Designing a minibinder against a sialidase family protein from Mycoplasmopsis cynos

The target is a sialidase family protein from Mycoplasmopsis cynos, possibly a single domain: MGIPAYYLYSDDYGNSWKRQNVSFPRNLTESSMIEAKDGSIYWLLRNDRGFGATTAKHWITKSVDGGKTWINPNGDTGSNGKDLNIGNKNFDGNVFSGIGYFNLKGKDYFIFSIAKDNIRRNGSLFITDSTFNDATELFDYDFMLNQSWQKWTFCL

Starting minibinder: SSPSGFSIANMQVVVRGPRILVPAYIRKNEDFEGSEEEEARLIEEVIQEAMRRATRIARRRLAQ

Structure prediction before any mutation:
């Protein structure tokens, strides 16, 4: 139902720019991207369903062709992404989350932040493999973020 | 901060040789009171600022 997600891109080192719209089955707003060692791009998007909605989840998607097409990170060819599942818990995806990446001993790891109280409070970092099928809490922190005009992102 | 009444949300850049990608979302500040014409102009200004920042970031990374 919402406005298509989009990114701005250049193919000439920033000399000229274009916009690419991407349709997802969610109302997605702020987002972050990171490139894995193999060149895949992972895109984590906020699901803007209003504060306090516990059924909305962040959206995660992957491109293996420089952003031209987007797929479910777990390899499913029937979708262009999926809801971000966090173990057996359903945290609200309506607080922007940044995404980080590292490769350790040949294995890809992704980290991201979650505001567990469904407002900008009770933040935690989670880690997952490249499928994003199951994420584990790394540590719990409690802080207040700036309002809707500024967001925070964790990078490693 | 953004005195124009619009702002760029967190900006992460993917750089792959000549290709630069910037996930983007433009949000009107809650206290914006301008006309539709003024809104369109400010949105274009925000887009241009995002492109300038992304270009600087990408060129720094490529120079390393």
């Amino acid at each position: 139902m919402g406005i298509p997600a989009y990114y701005l891109y250049s193919d000439d080192y920033g000399n000229s720019w274009k916009r690419q719209n991407v349709s997802f089955p969610r109302n997605l707003t702020e987002s972050s991207m990171i490139e894995a060692k193999d060149g895949s791009i992972y895109w984590l998007l906020r699901n803007d369903r209003g504060f306090g909605a516990t059924t909305a989840k962040h959206w995660i998607t992957k491109s293996v062709d420089g952003g031209k097409t987007w797929i479910n990170p777990n390899g499913d060819t029937g979708s262009n992404g999926k809801d971000l599942n966090i173990g057996n818990k359903n945290f609200d995806g309506n607080v922007f989350s940044g995404i980080g990446y590292f490769n350790l001993k040949g294995k890809d790891y992704f980290i991201f932040s979650i505001a567990k109280d469904n407002i900008r409070r009770n933040g935690s970092l989670f880690i997952t493999d490249s499928t994003f099928n199951d994420a584990t809490e790394l540590f719990d922190y409690d802080f207040m973020l700036n309002q809707s005009w500024q967001k925070w992102t964790f990078c490693l | 901060s953004s005195p124009s009444g619009f702002s760029i949300a967190n900006m992460q850049v993917v750089v792959r040789g000549p290709r630069i990608l910037v996930p983007a979302y433009i949000r009107k500040n809650e206290d914006f009171e301008g006309s539709e014409e003024e809104e369109a102009r400010l949105i274009e200004e925000v887009i241009q600022e995002a492109m300038r920042r992304a270009t600087r970031i990408a060129r720094r990374r490529l120079a390393q």

All structures here are predicted, and each effect on binding is computed from a model's assessment of the interface, not measured.

What happens with V14E in the binder's first strand and A54R in its helix? Computed binding goes far down from that of the parent, meaning the best design so far. Binder Val14 nestles among target Met33, Ile34, Glu35 and Ile41, whereas glutamate only grazes Glu35. Arginine at 54 loses alanine's contact with target Trp17, and the binder sits differently. Charge probably suits neither largely nonpolar site, but this round cannot separate the replacements.

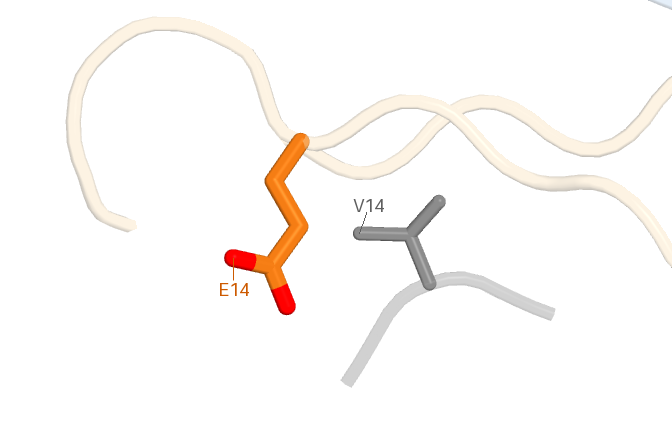
V14E, with the old binder laid onto the new pose; close-ups show the old side chain in gray, the new in orange and target residues in blue, though none is near enough to draw here. In every panel, a dashed line is a polar contact in that particular model; the text counts only contacts that most of the models share.

How does the binder fare with N10S in its first strand and A24K in its second? It scores below the parent. Serine gives up asparagine's contact with target Phe96. Lysine makes backbone hydrogen bonds to target Tyr6 and Ser31 but loses alanine's contact with Leu8, which suggests that the new bonds do not repay the lost packing.

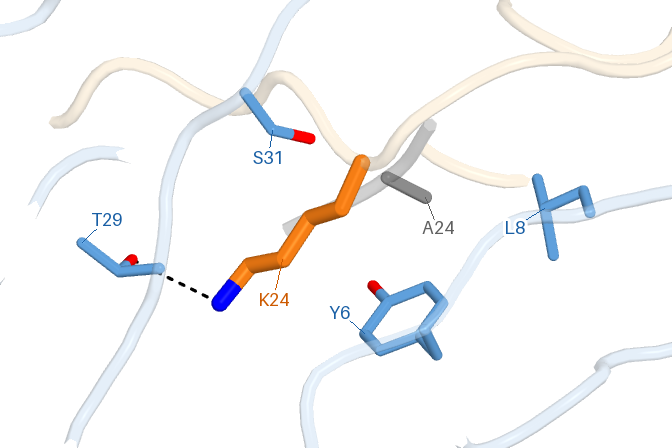
A24K with target Tyr6, Leu8, Thr29 and Ser31.

What about A9S, P18A, R19Q and R27Y, spread over the strands and their connecting loop? Computed binding is about unchanged, so the parent stays. Serine at 9 leans on target Glu30, and alanine at 18 preserves the backbone hydrogen bonds to target Asp12 and Tyr13. Removing the arginines breaks salt bridges to target Asp11 and Glu30, so these seem dispensable unless other changes compensate.

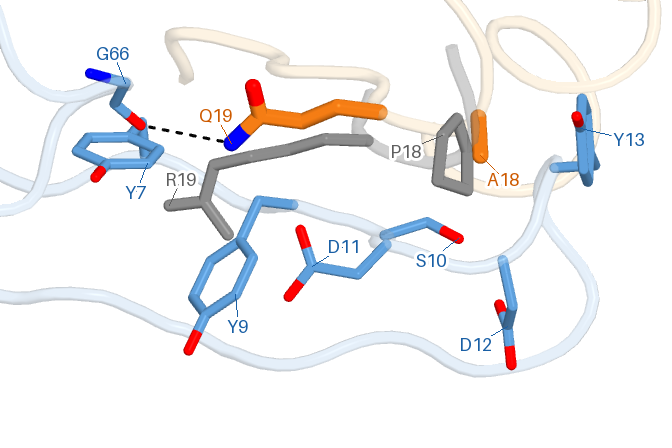
P18A and R19Q with target Tyr9, Asp11, Asp12, Tyr13 and Gly66.

What does G17L do in the loop between the strands? It brings a large predicted loss. Leucine rests against target Tyr13, which glycine hardly reaches, but binder Arg59 and Leu62 in the helix lose their hold on that tyrosine. The new side chain may crowd the helix away, or the turn may need backbone angles that glycine adopts most easily.

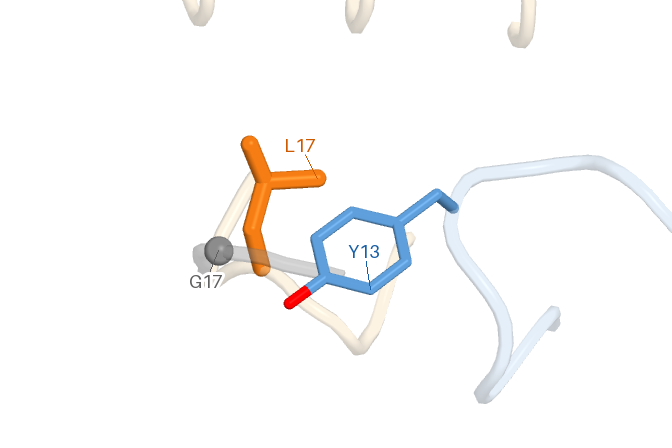
G17L beside target Tyr13.

How does Q12S, in the first strand, compare? Computed binding goes up, and this design becomes the parent. Both side chains lie against target Ser32, but glutamine hydrogen-bonds to that residue, while serine bonds to the backbone of target Met33. A short hydroxyl side chain plausibly fits better this close to the target strand and has less flexibility to lose.

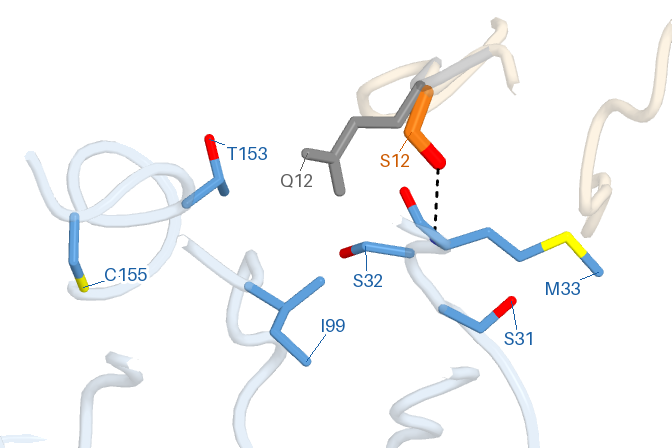
Q12S with target Ser31, Ser32 and Met33.

What follows from R16Q in the first strand and A24V in the second? The pair is computed to be favorable, and both are carried forward. Glutamine exchanges arginine's salt bridge with target Glu35 for hydrogen bonds to Glu35 and the Gly39 backbone. Valine keeps alanine's contacts with target Tyr6 and Leu8, and its branched shape generally suits strands. Either replacement could be responsible.

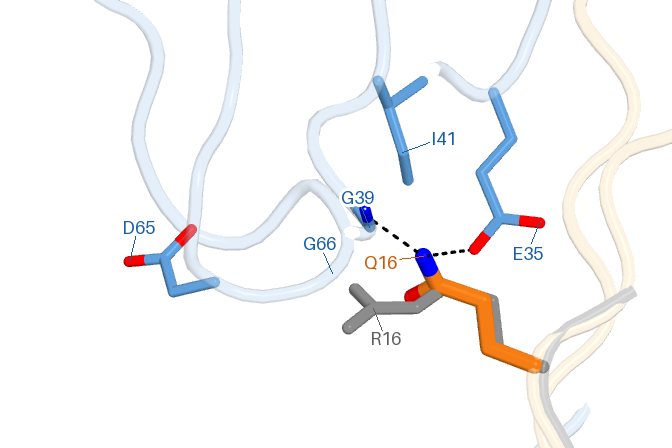
R16Q with target Glu35, Gly39 and Ile41.

What is the effect of V22A, midway along the second strand? The design scores level with the parent and is not adopted. Alanine no longer reaches target Trp17 but keeps the backbone hydrogen bond to target Leu8, while binder Thr55 gains a hydrogen bond to Trp17. Position 22 appears to contribute mainly through its backbone.

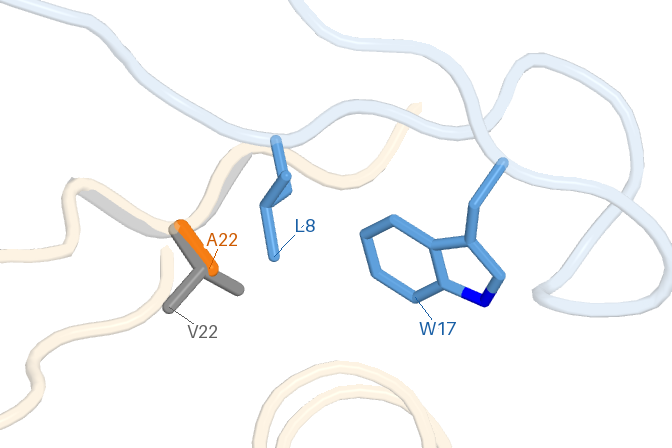
V22A with target Leu8 and Trp17.

Where do V24I and I26M in the second strand, with I47R and A50P in the helix, leave the design? Computed binding goes down. Isoleucine at 24 still touches target Tyr6 and Leu8 but loses the backbone bond to Tyr6. Position 26 remains marginal, arginine at 47 still meets target Leu8, and position 50 has no stable target partner. Proline disturbing the helix and charge beside a leucine are both plausible causes, though neither is isolated.

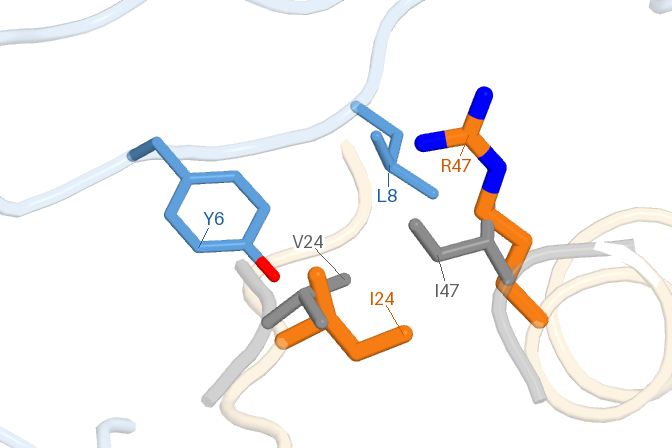
V24I and I47R with target Tyr6 and Leu8.

How does V15K, in the first strand, turn out? It is computed to be strongly unfavorable. Valine and lysine alike only brush target Glu35, and although binder Val24 loses its backbone bond to target Tyr6, that also happens harmlessly with V22A. The contacts do not explain this result. Valine may instead support the binder's own fold.

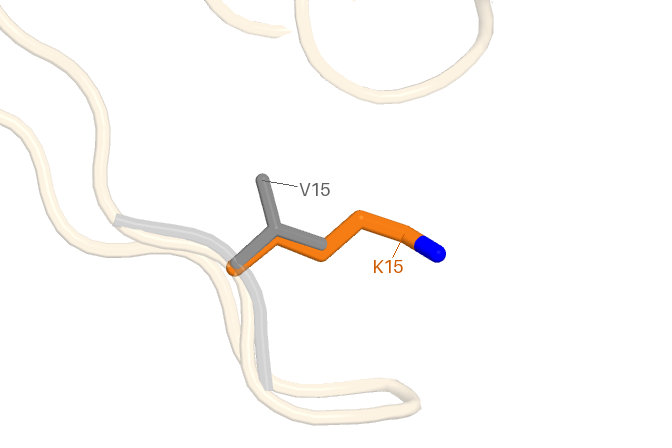
V15K, with no target residue near enough to draw.

What if V22A is combined with M51F in the helix? The design scores far below the parent. Alanine again lets go of target Trp17, while phenylalanine touches target Leu8 and Trp17 just as methionine does. Since V22A alone changes little, M51F is implicated, at least in this pairing. A rigid ring may fit poorly where flexible methionine can adapt.

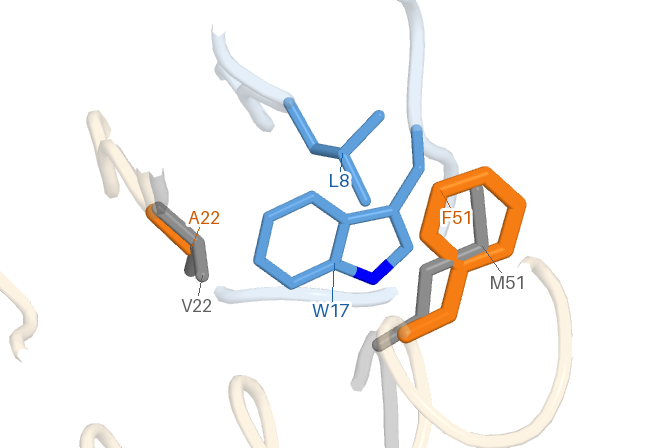
V22A and M51F with target Leu8 and Trp17.

What comes of I20Y, L21Y, Y25A and R27H, all in the second strand? The predicted loss is large. The new tyrosines keep most of the old contacts and reach target Gly14 and Gly66, respectively. Alanine at 25 still meets target Thr29 and Glu30, but histidine at 27 loses salt bridges to target Glu30 and Asp48. The binder moves, and its Ser12 parts from target Ser32 and Met33. The bulky rings may force this movement, though no replacement can be singled out.

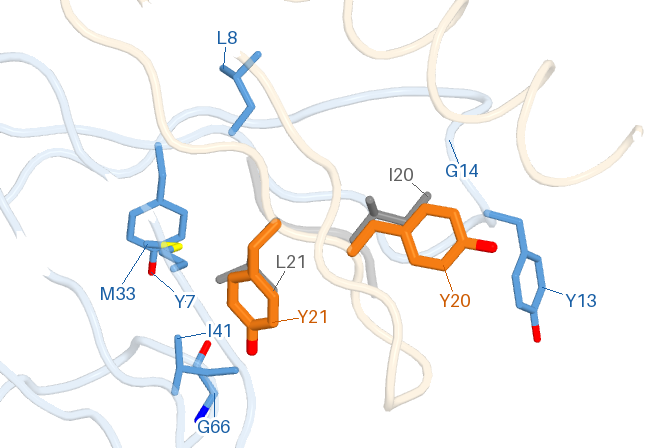
I20Y and L21Y with target Tyr7, Tyr13, Gly14, Met33, Ile41 and Gly66.

How does V24F perform on its own in the second strand? Computed binding goes down. Phenylalanine retains valine's packing against target Tyr6 and Leu8 and its backbone bond to Tyr6, so the contacts offer no clear cause. The ring finds no new partner, and a compact side chain may simply fit here more easily.

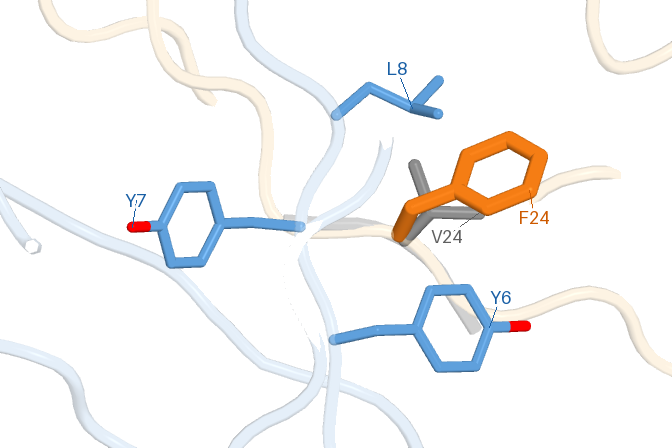
V24F with target Tyr6, Tyr7 and Leu8.

What happens when N10T in the first strand joins L21I, V22A and P23A in the second? The result is a predicted gain, and all four enter the parent. Threonine keeps target Phe96 and adds Glu30. Isoleucine stays on target Tyr7 and Met33 while trading Ile41 for Gly66. Alanine at 22 releases target Trp17, and alanine at 23 keeps target Met33 and Trp43 but leaves Ser31 and Ser32.

Threonine and isoleucine favor strands, and removing proline frees a backbone amide, so more regular strands may explain the gain. The credit belongs to the set, since only V22A has been tried alone, with little effect.

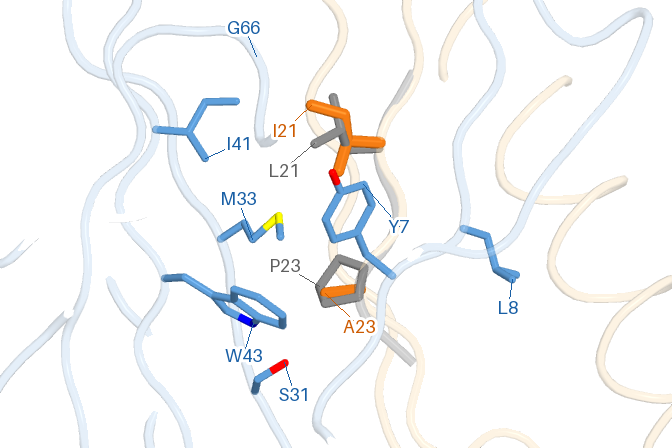
L21I and P23A with target Tyr7, Ser31, Met33, Ile41, Trp43 and Gly66.

What do P18I in the loop, R19S and Y25R in the second strand, and M51L in the helix do together? Computed binding goes sharply down. Isoleucine loses proline's backbone bond to target Asp12. Serine hydrogen-bonds to target Asp11 in place of the salt bridge and abandons Tyr9 and Gly66. Arginine at 25 gains a salt bridge to target Glu30 but approaches the like charge of target Arg120, while leucine keeps methionine's partners. A loosened loop and repulsion could both contribute.

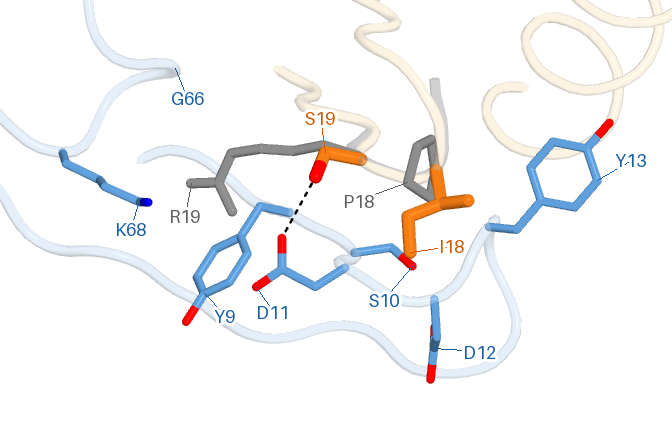
P18I and R19S with target Tyr9, Asp11, Asp12, Tyr13 and Gly66.

What does V14E do in the first strand without A54R? It scores far below the parent. Glutamate still touches target Met33 and Ile34, but loses Ile41 and brings its negative charge close to target Glu35. This replacement is therefore enough by itself for a large predicted loss, probably because it puts an acid on a greasy patch beside another acid.

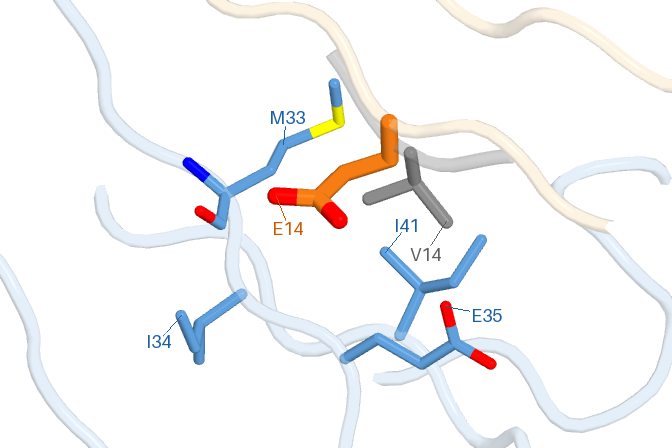
V14E with target Met33, Ile34, Glu35 and Ile41.

How about Q16E in the first strand with A54I in the helix? The pair is computed to be unfavorable. Glutamate loses glutamine's hydrogen bonds to target Glu35 and the Gly39 backbone, while isoleucine keeps alanine's contact with target Trp17. Q16E is the likelier cause, though not isolated, because a carboxylate cannot donate those bonds and should repel Glu35.

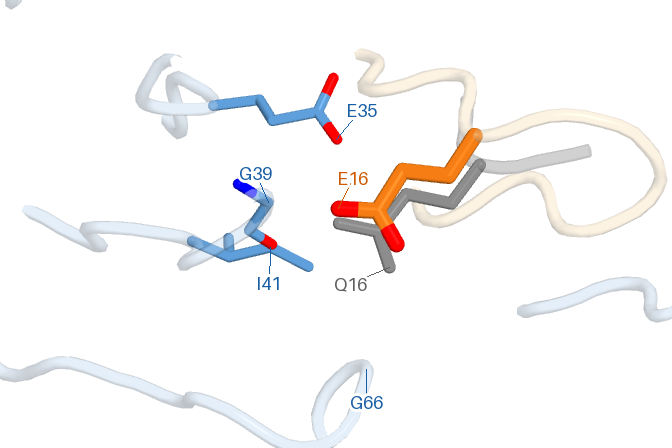
Q16E with target Glu35, Gly39 and Ile41.

What results from A23D in the second strand? Computed binding holds roughly steady, and the parent keeps alanine. Aspartate stays against target Met33, leaves Trp43, and hydrogen-bonds to Ser31 and the Ser32 backbone. Meanwhile, binder Val14 loses contact with target Met33 and Ile34. The polar gains may offset the lost packing.

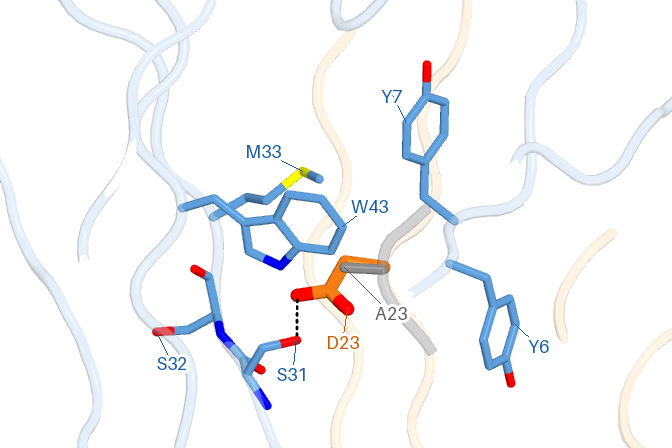
A23D with target Ser31, Ser32, Met33 and Trp43.

How does the design respond to T55F and L62M, both in the helix? It scores below the parent. Phenylalanine touches target Tyr13 and Gly14 but cannot make threonine's hydrogen bond to Trp17, while methionine keeps leucine's contact with Tyr13. Binder Arg59 also loses its hydrogen bonds to target Asn15 and the Tyr13 backbone. Disruption of this polar network is a plausible cause.

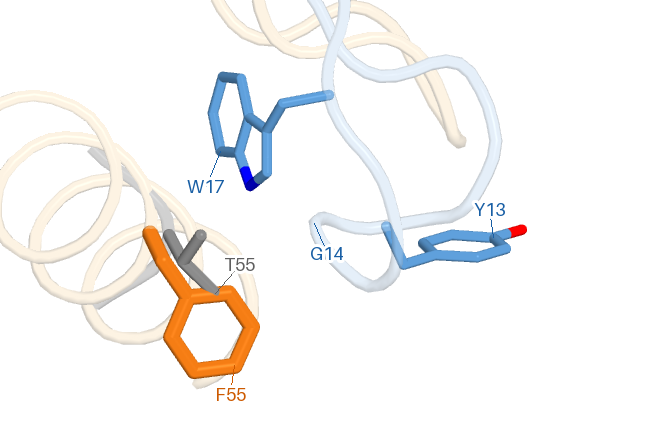
T55F with target Tyr13, Gly14 and Trp17.

What is the effect of S12R in the first strand with P18T in the loop? Together they give a predicted loss. Arginine still touches target Ser32 but loses serine's packing and hydrogen bond with Met33. Threonine preserves proline's contacts and adds a bond to the target Asp11 backbone. This points tentatively to S12R, consistent with serine also outscoring the longer glutamine.

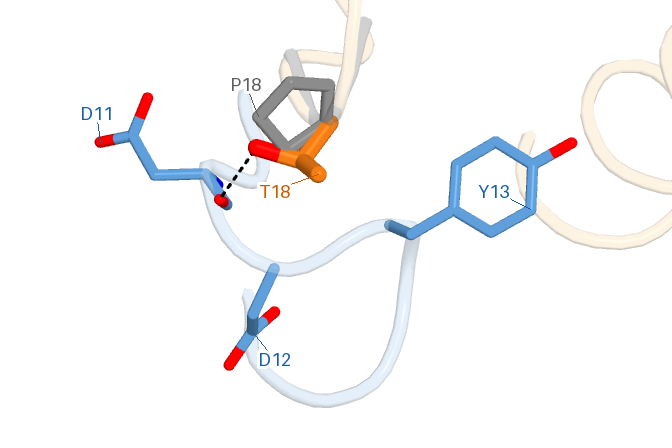
P18T with target Asp11, Asp12 and Tyr13.

The best design overall carries N10T, Q12S, R16Q, L21I, V22A, P23A and A24V. Its computed binding is far above that of the start, and its interface is predicted with confidence.

Its sequence is: SSPSGFSIATMSVVVQGPRIIAAVYIRKNEDFEGSEEEEARLIEEVIQEAMRRATRIARRRLAQ

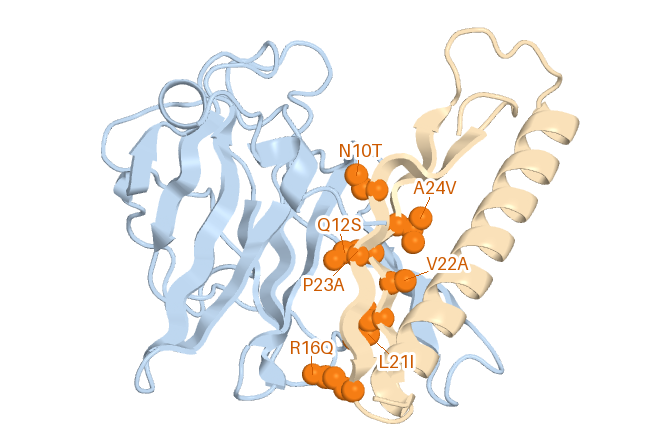
The whole final complex, with the target pale blue, the binder pale orange and side chains that differ from the start as orange spheres.

The predictions favor a binder whose loop and second strand run along the target's backbone, with positions 18, 20, 22 and 24 hydrogen-bonding to the target stretch from Tyr6 to Tyr13. Nonpolar side chains of modest size suit this strand: isoleucine at 20 and 21, alanine at 22 and 23, and valine at 24. Position 23 also tolerates aspartate. On the first strand, the favored residues are threonine at 10 against target Phe96, a short hydrogen-bonding serine at 12 by the target Met33 backbone, nonpolar valine at 14 over target Met33 and Ile41, and neutral glutamine at 16 beside target Glu35. In the helix, binder Met51 and Ala54 cover target Trp17, while binder Thr55 and Arg59 supply hydrogen bonds nearby.

The clearest things to avoid, each computed to be unfavorable alone, are glutamate at binder position 14, lysine at 15, leucine in place of Gly17 and phenylalanine at 24. With less certainty, since the evidence comes from combined replacements, the predictions also disfavor a long side chain at 12, an acid at 16, proline within the helix, and aromatic rings at 20, 21, 51 or 55.